Mutating a minibinder against a putative pre-16S rRNA nuclease

The target is a putative pre-16S rRNA nuclease from unclassified Candidatus Saccharibacteria.

Target sequence: MIRIVMILAIDWGKKRMGCARADARARLPEPFGSFVHDDDIFQQIRSTVKAQQVGIIVVGLPRNMSGEETRQSREVRRFVAELKNQLQCPIVLQDETLTSHYTGELRQRFPHADTDSLAATLILGDYLQSI

Starting binder sequence: SEEIERMLEEVVRVYRENGLALGEEEIERLRRIAEMADLSEEERERANRAVQRMMMALQNGEEDEYHKQMMILLRLFSQ

Folding the sequences together gives this model.
């Protein structure tokens, strides 16, 4: 059996970050908790990558309603640049400007997941459709 | 086959540990896997395109495209 590559998605935030996961074969991502965005954030991500045998990290890149990058987008890019310095794991950006009907289905499927982890699940769902 | 699985596991190990560390040699191994794997004609064409795009992305420094093509290949090979 060919080994599965786990994909971890992160919804970046100033105070908290949501997580979601899926293997590369899955069509269905799942929420995977959230982190407090503090000085330990890179260590928390590193530990998760090791524990889940993550092969690639997908970070959401926010865009406004016109599809343009914002000041928050620059903060995300700075975070990703530092994450790349701290980790060997591949890291990619996924645009968050979504017209997906997916939100309602996720809330029905995961009624107890926190809002940040559902946002990460949306990001990962869009990434999985692009591959 | 067990040979294909062993080849793929080695490529995945290097990829997971090093990001863009897959050079031309490792990408060529993915092409060889695409030739050997039990893929439909449509799947083989898609795999060959993904290998070509991955090589071009490596040469052009297009990191996100490189990783996208790798994920496409892994999905195709995992069926």
């Amino acid at each position: 059996m060919i080994r599965i590559v786990m994909i971890l998605a992160i919804d970046w935030g100033k105070k908290r970050m949501g997580c979601a996961r899926a293997d590369a074969r899955a069509r269905l991502p799942e929420p995977f908790g959230s982190f407090v965005h503090d000085d330990d954030i890179f260590q928390q991500i590193r530990s998760t990558v090791k524990a889940q045998q993550v092969g690639i990290i997908v970070v959401g890149l926010p865009r406004n309603m016109s599809g343009e990058e914002t000041r928050q987008s620059r903060e995300v890019r700075r975070f990703v640049a530092e994450l790349k310095n701290q980790l060997q794991c591949p890291i990619v950006l996924q645009d968050e400007t979504l017209t997906s009907h997916y939100t309602g289905e996720l809330r029905q499927r995961f009624p107890h997941a926190d809002t940040d982890s559902l946002a990460a699940t949306l990001i990962l769902g869009d990434y999985l459709q692009s591959i | 086959s067990e040979e294909i699985e062993r080849m793929l596991e080695e490529v995945v190990r290097v990829y997971r540990e090093n990001g863009l560390a897959l050079g031309e040699e490792e990408i060529e191994r993915l092409r060889r896997i695409a030739e050997m794997a039990d893929l439909s004609e449509e799947e083989r064409e898609r795999a060959n395109r993904a290998v070509q795009r991955m090589m071009m992305a490596l040469q052009n420094g297009e990191e996100d495209e490189y990783h996208k093509q790798m994920m496409i290949l892994l999905r195709l090979f995992s069926q």

All structures and binding effects here are computed, and it would take experiments to confirm them.

1. If we make N18G+E35R+H67N in the starting binder, our first reference, do we lose affinity? Prediction: Yes, it falls sharply, and the reference stays. Binder H67, in helix 4, lies against target I56, P90 and V92, while N18 only grazes target Q88 and E35 has no stable contact. The candidate cannot be placed reliably on the target. Smaller, polar asparagine may cover that nonpolar patch poorly, but no mutation is tested alone.

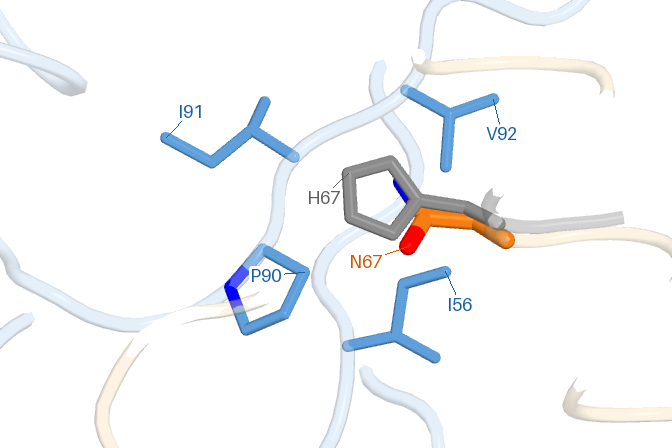
H67N near target I56, P90, I91 and V92, with the old side chain gray, the new one orange and target residues blue. Throughout, dashed lines are the polar contacts of just the one model drawn; the text counts only contacts that most of the models share.

2. Would you keep R13E+R16M+S78Q or drop it? Prediction: Keep it; binding improves, and this becomes the reference. In helix 1, binder R16 rested on target V54 and G55, whereas M16 meets R3, V5 and G55. Binder E13 now brushes target R3, and Q78 adds target I2 to its R25 contact. Removing two arginines near a target arginine plausibly eases repulsion, though the credit cannot be divided.

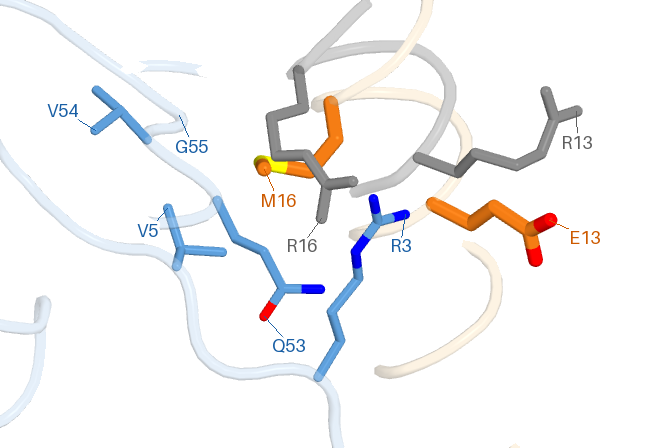
R16M and R13E beside target R3, V5, Q53, V54 and G55.

3. Does L22P compromise recognition of the target? Prediction: No, recognition improves, and the mutation is carried forward. This binder loop position has no lasting target contact as either residue, and binder E5 and Q78 actually lose their hold on target I2. The contacts do not explain the gain; proline may stiffen the loop in a useful shape.

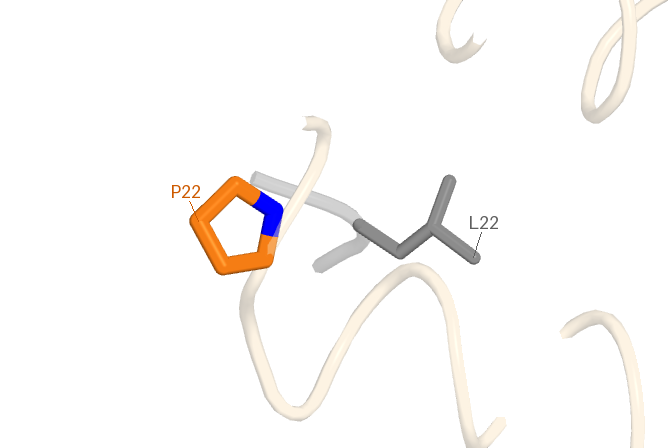
L22P, with no target residue close enough to draw.

4. How should E9Q+Y15M+H67F rank against the reference in binding the target? Prediction: Far below it, so it is discarded. In the reference, binder E9 touches target M1 and I2, Y15 skims G55, I56 and P90, and H67 covers I56, P90 and V92. The candidate has no dependable binding geometry. With helices 1 and 4 altered together, the cause remains open.

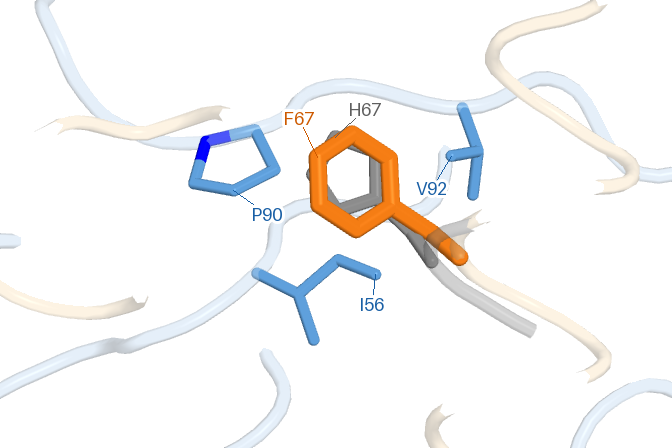
H67F beside target I56, P90 and V92.

5. Would G19A+H67M+K68S tighten or loosen the grip on the target? Prediction: Loosen it greatly, and the reference stands. Binder G19 sits in a loop just reaching target Q88 and P90, and K68 leans on target S130 beside the H67 site. No credible complex emerges. Methionine should suit a nonpolar patch, but its shape, the altered loop or the shorter serine could each be responsible.

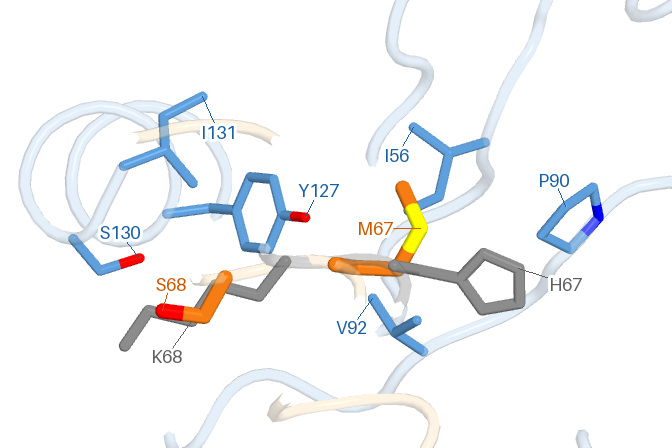
H67M and K68S, overlaid on the reference pose, near target I56, P90, V92, Y127, S130 and I131.

6. If we make N18F+H67F+L74I, do we lose affinity? Prediction: Yes, affinity falls, and we keep the reference. Binder F67 retains histidine's contacts with target I56, P90 and V92, I74 still meets target V5, and F18 grazes target Q88. Binder Y15 gains a hydrogen bond to the target G55 backbone, while E9 loses target M1. Phenylalanine can evidently fit at 67, and these contacts do not clearly explain the decline.

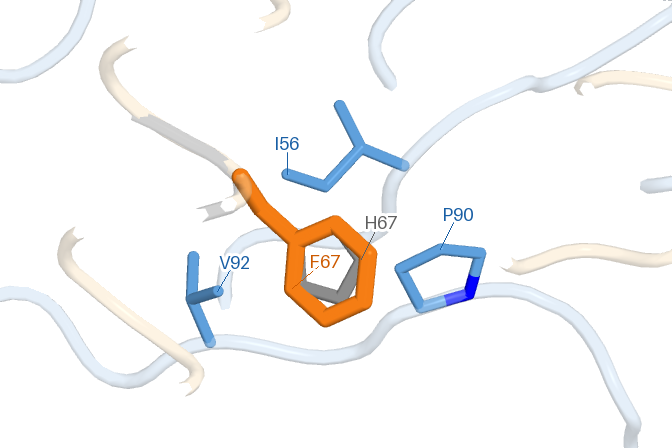
H67F against target I56, P90 and V92.

7. Would you keep E5I+E9H+H67I or drop it? Prediction: Drop it; binding suffers badly. Binder E5 lightly touches target I2 and E9 lies against target M1 and I2, but the candidate finds no convincing position. Removing acidic residues near the target's amino terminus may hurt, as may putting branched isoleucine in place of flat H67; the effects are inseparable here.

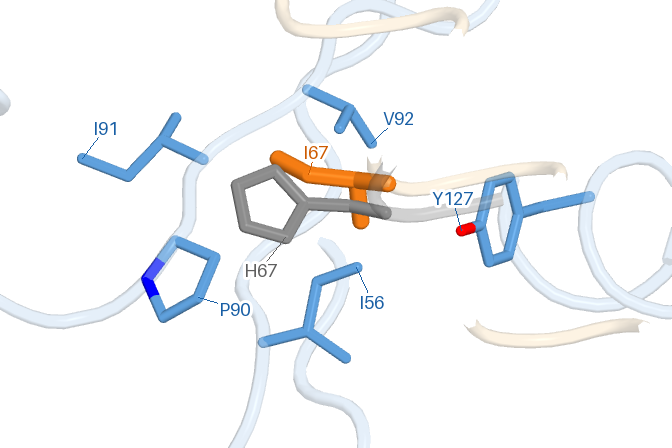
H67I near target I56, P90, I91, V92 and Y127.

8. Does K68H compromise recognition of the target? Prediction: Yes, severely, and it is not adopted. Binder H68 touches target S130 just as lysine did, but its neighbors suffer. Binder E63 loses its salt bridge to target K84, D64 its hydrogen bond to the target L93 backbone, and H67 its contact with target I56. The ring may shift how this stretch of helix 4 sits.

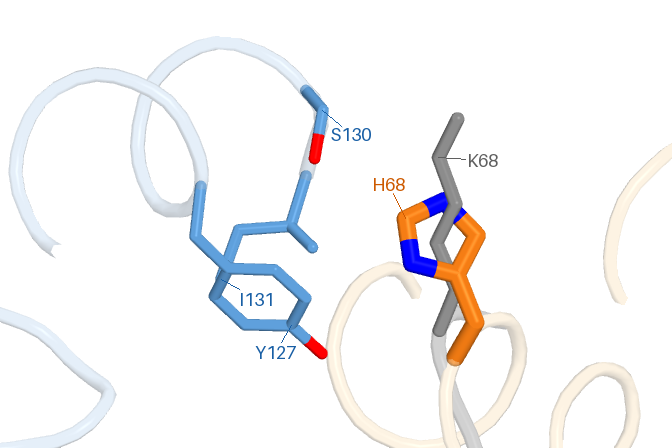
K68H beside target Y127, S130 and I131.

9. How should Y15A rank against the reference in binding the target? Prediction: Far below it, so tyrosine stays. Binder Y15 makes only glancing contact with target G55, I56 and P90, yet with alanine no trustworthy complex forms. The large ring may fill space at the interface or support the binder's own fold, so light contact need not mean a residue is dispensable.

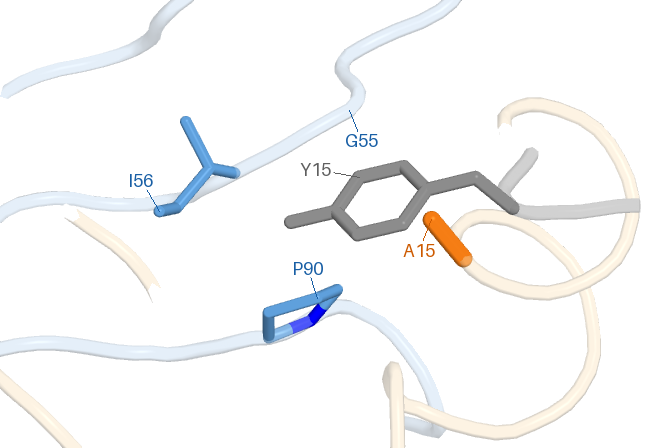
Y15A near target G55, I56 and P90.

10. Would L8E+V12Q+I72T tighten or loosen the grip on the target? Prediction: Loosen it drastically, leaving the reference unchanged. Binder L8 and V12 rest against target I2, and I72 against target I131. All become polar or charged, and the candidate has no reliable placement. Lost hydrophobic contact is a likely cause, though no single position can be blamed.

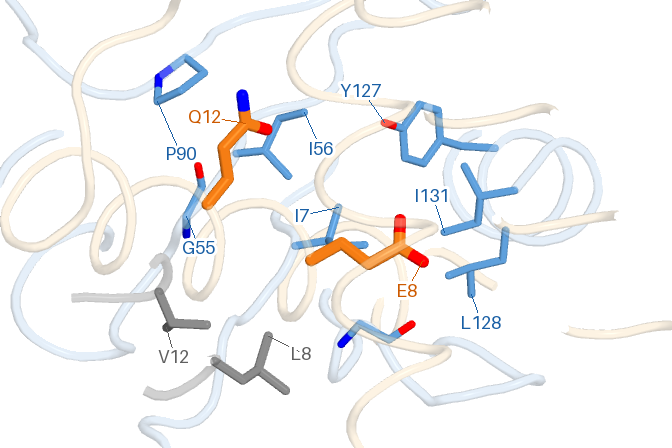
V12Q and L8E, overlaid on the reference pose, with target I7, A24, G55, I56, P90, Y127, L128 and I131.

11. If we make G19L, do we lose affinity? Prediction: Yes, a great deal, so it is rejected. Binder G19 lies at the edge of target Q88 and P90, and leucine there leaves the binding arrangement unresolved. Its long, branched side chain may crowd this spot or disturb the binder loop.

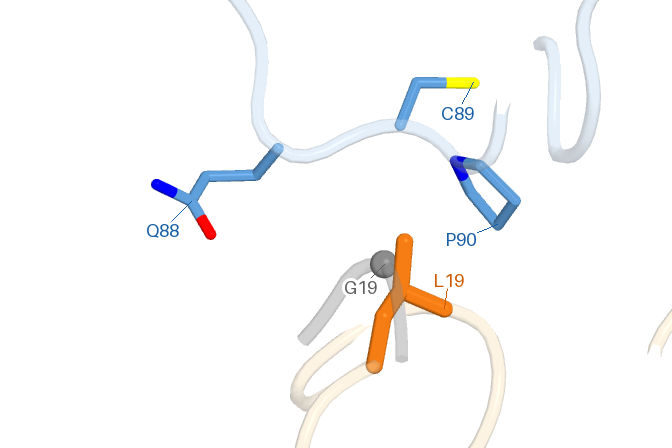
G19L beside target Q88, C89 and P90.

12. Would you keep E17S or drop it? Prediction: Keep it; binding improves, giving a new reference. Binder E17, in helix 1, formed a salt bridge with target R3, which serine gives up. Binder L74 also loses target V5, but V12 gains target R3, Y15 settles against target G55, and L20 reaches target Q88. Helix 1 and its loop may seat better without that bridge.

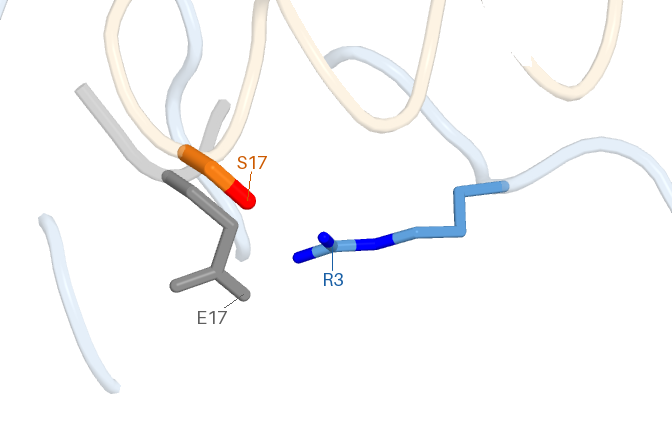
E17S near target R3.

13. Does E13V+S17D+L74E compromise recognition of the target? Prediction: Yes, heavily, and the reference holds. Binder E13 forms a salt bridge with target R3, which valine cannot do. Position 17, out of contact as serine, turns acidic again, and L74E puts a charge beside nonpolar target V5. Any of these could explain why no dependable complex appears.

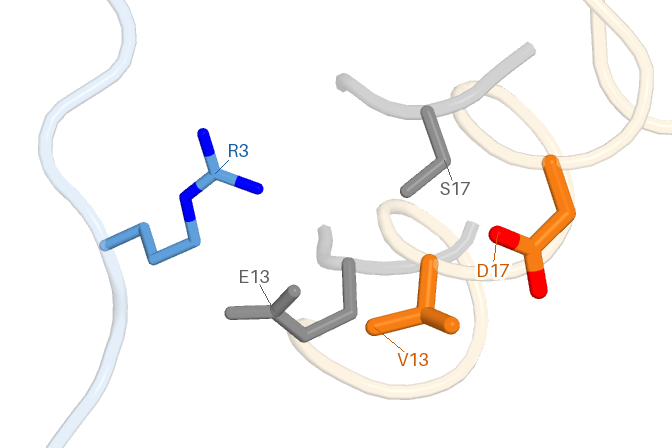
E13V and S17D, overlaid on the reference pose, near target R3.

14. How should K68H rank against the current reference, which now carries S17? Prediction: Far below it, and it is set aside. Binder H68 trades target S130 for contact and a hydrogen bond with target Y127. Binder D64 gains a salt bridge to target K84, and L74 regains V5. However, binder E13, Y15 and L20 lose close contact with target R3, G55 and Q88, respectively. Gains along helix 4 seem to come at the expense of helix 1 and its loop.

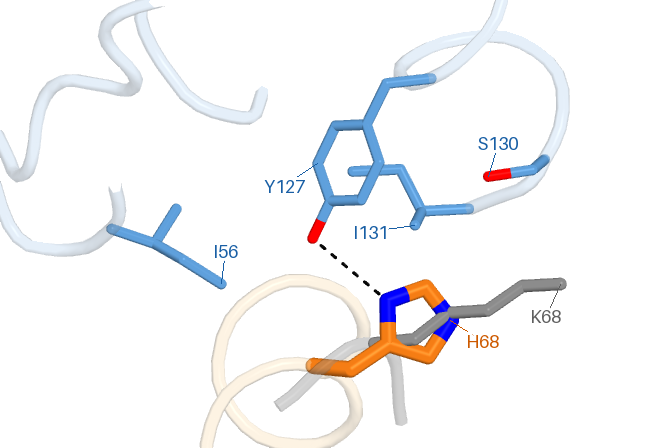
K68H with target I56, Y127, S130 and I131.

15. Would H67A tighten or loosen the grip on the target? Prediction: Loosen it, so the reference stays. Binder A67 keeps target I56 and P90 but no longer reaches V92. Binder D64 takes over the target K84 salt bridge from E63 and hydrogen-bonds to the target I91 backbone, while E13 and L20 slip from target R3 and Q88. The new polar contacts apparently do not repay these losses.

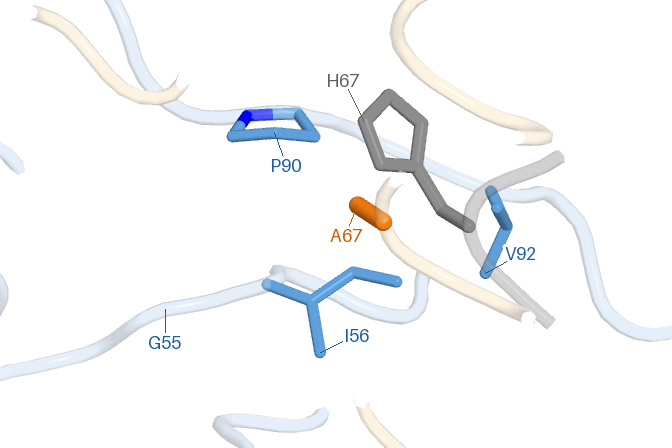
H67A near target G55, I56, P90 and V92.

16. If we make E9P+L20Y+R75Q, do we lose affinity? Prediction: Yes, steeply, and the candidate is dropped. Binder E9 hydrogen-bonds to the target M1 backbone, L20 lies along target Q88, C89 and P90, and R75 hydrogen-bonds to the backbone of target A24, A26, L128 and I131. No reliable placement survives. Proline may break helix 1, tyrosine may crowd the loop, and glutamine lacks arginine's reach.

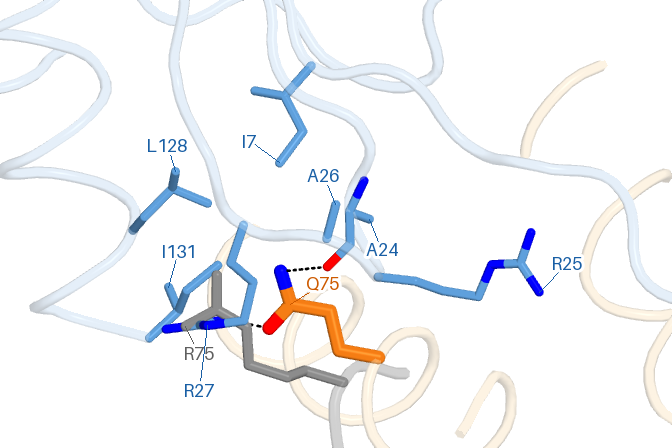
R75Q with target I7, A24, R25, A26, R27, L128 and I131.

17. Would you keep G19P+H67A+K68H or drop it? Prediction: Keep it; binding improves, and it becomes the reference. Binder P19 sits against target P90, which glycine only grazed. Binder A67 touches target I56 and P90, H68 hydrogen-bonds to target Y127, and D64 engages target K84 and I91, although contact with target V92 and the E63 salt bridge are lost. H67A and K68H each hurt alone, so context matters. Alanine may make room for the neighboring ring, or compact proline may steady the loop where leucine could not; G19P is never tested alone.

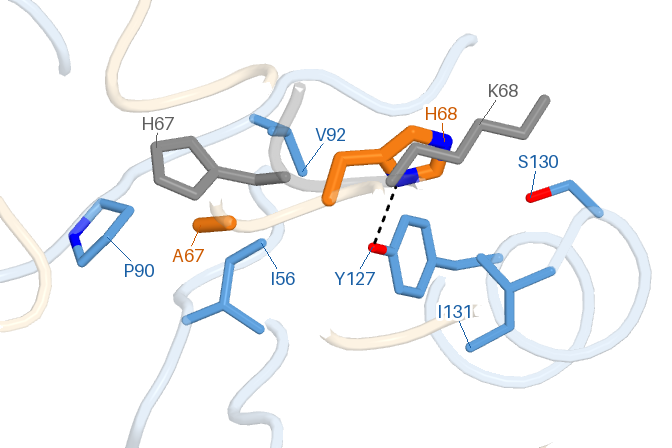
H67A and K68H with target I56, P90, V92, Y127, S130 and I131.

18. Does E9Q+Y15L+D64E compromise recognition of the target? Prediction: Yes, greatly, and the reference is retained. Binder Q9 loses glutamate's hydrogen bonds to the target M1 and I2 backbone, and L15 loses tyrosine's to the G55 backbone. Binder E64 touches target V92 but gives up the K84 salt bridge and I91 hydrogen bond. Small gains elsewhere apparently cannot offset these combined losses, conservative as the mutations look.

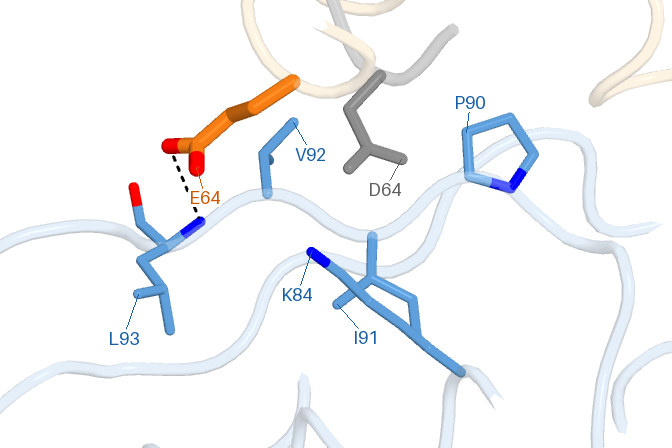
D64E near target K84, P90, I91, V92 and L93.

The best design is candidate 17, which carries R13E+R16M+E17S+G19P+L22P+H67A+K68H+S78Q. It has a confidently modelled interface and is predicted to bind far better than the starting binder.

Final binder sequence: SEEIERMLEEVVEVYMSNPLAPGEEEIERLRRIAEMADLSEEERERANRAVQRMMMALQNGEEDEYAHQMMILLRLFQQ

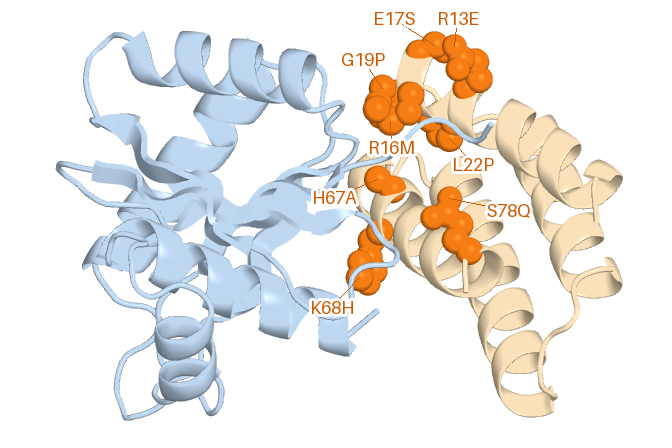
The final complex, with the target pale blue, the binder pale orange and side chains that differ from the start as orange spheres.

For this target, the predictions favor a nonpolar center held by helices 1 and 4. Binder L8 and V12 cover target I2, M16 and L74 meet target V5, M71 meets target V5, I7 and I56, and I72 meets target I131. In the loop, P19 and L20 rest on target P90, and proline at 22 helps without touching the target.

Around that center, they favor polar groups of the right length. Binder E9, Y15, D64 and R75 hydrogen-bond to the target backbone, E13 and D64 pair with target R3 and K84, and Q78 bonds to target R25. Small A67 and a histidine at 68 that reaches target Y127 are favored together, alongside P19.

The predictions argue against alanine at 15, leucine at 19, restoring glutamate at 17, and making H67A or K68H alone. Polar replacements at 8, 12, 72 and 74 and changes to E9, D64 or R75 also look risky, though that evidence comes only from combined mutations.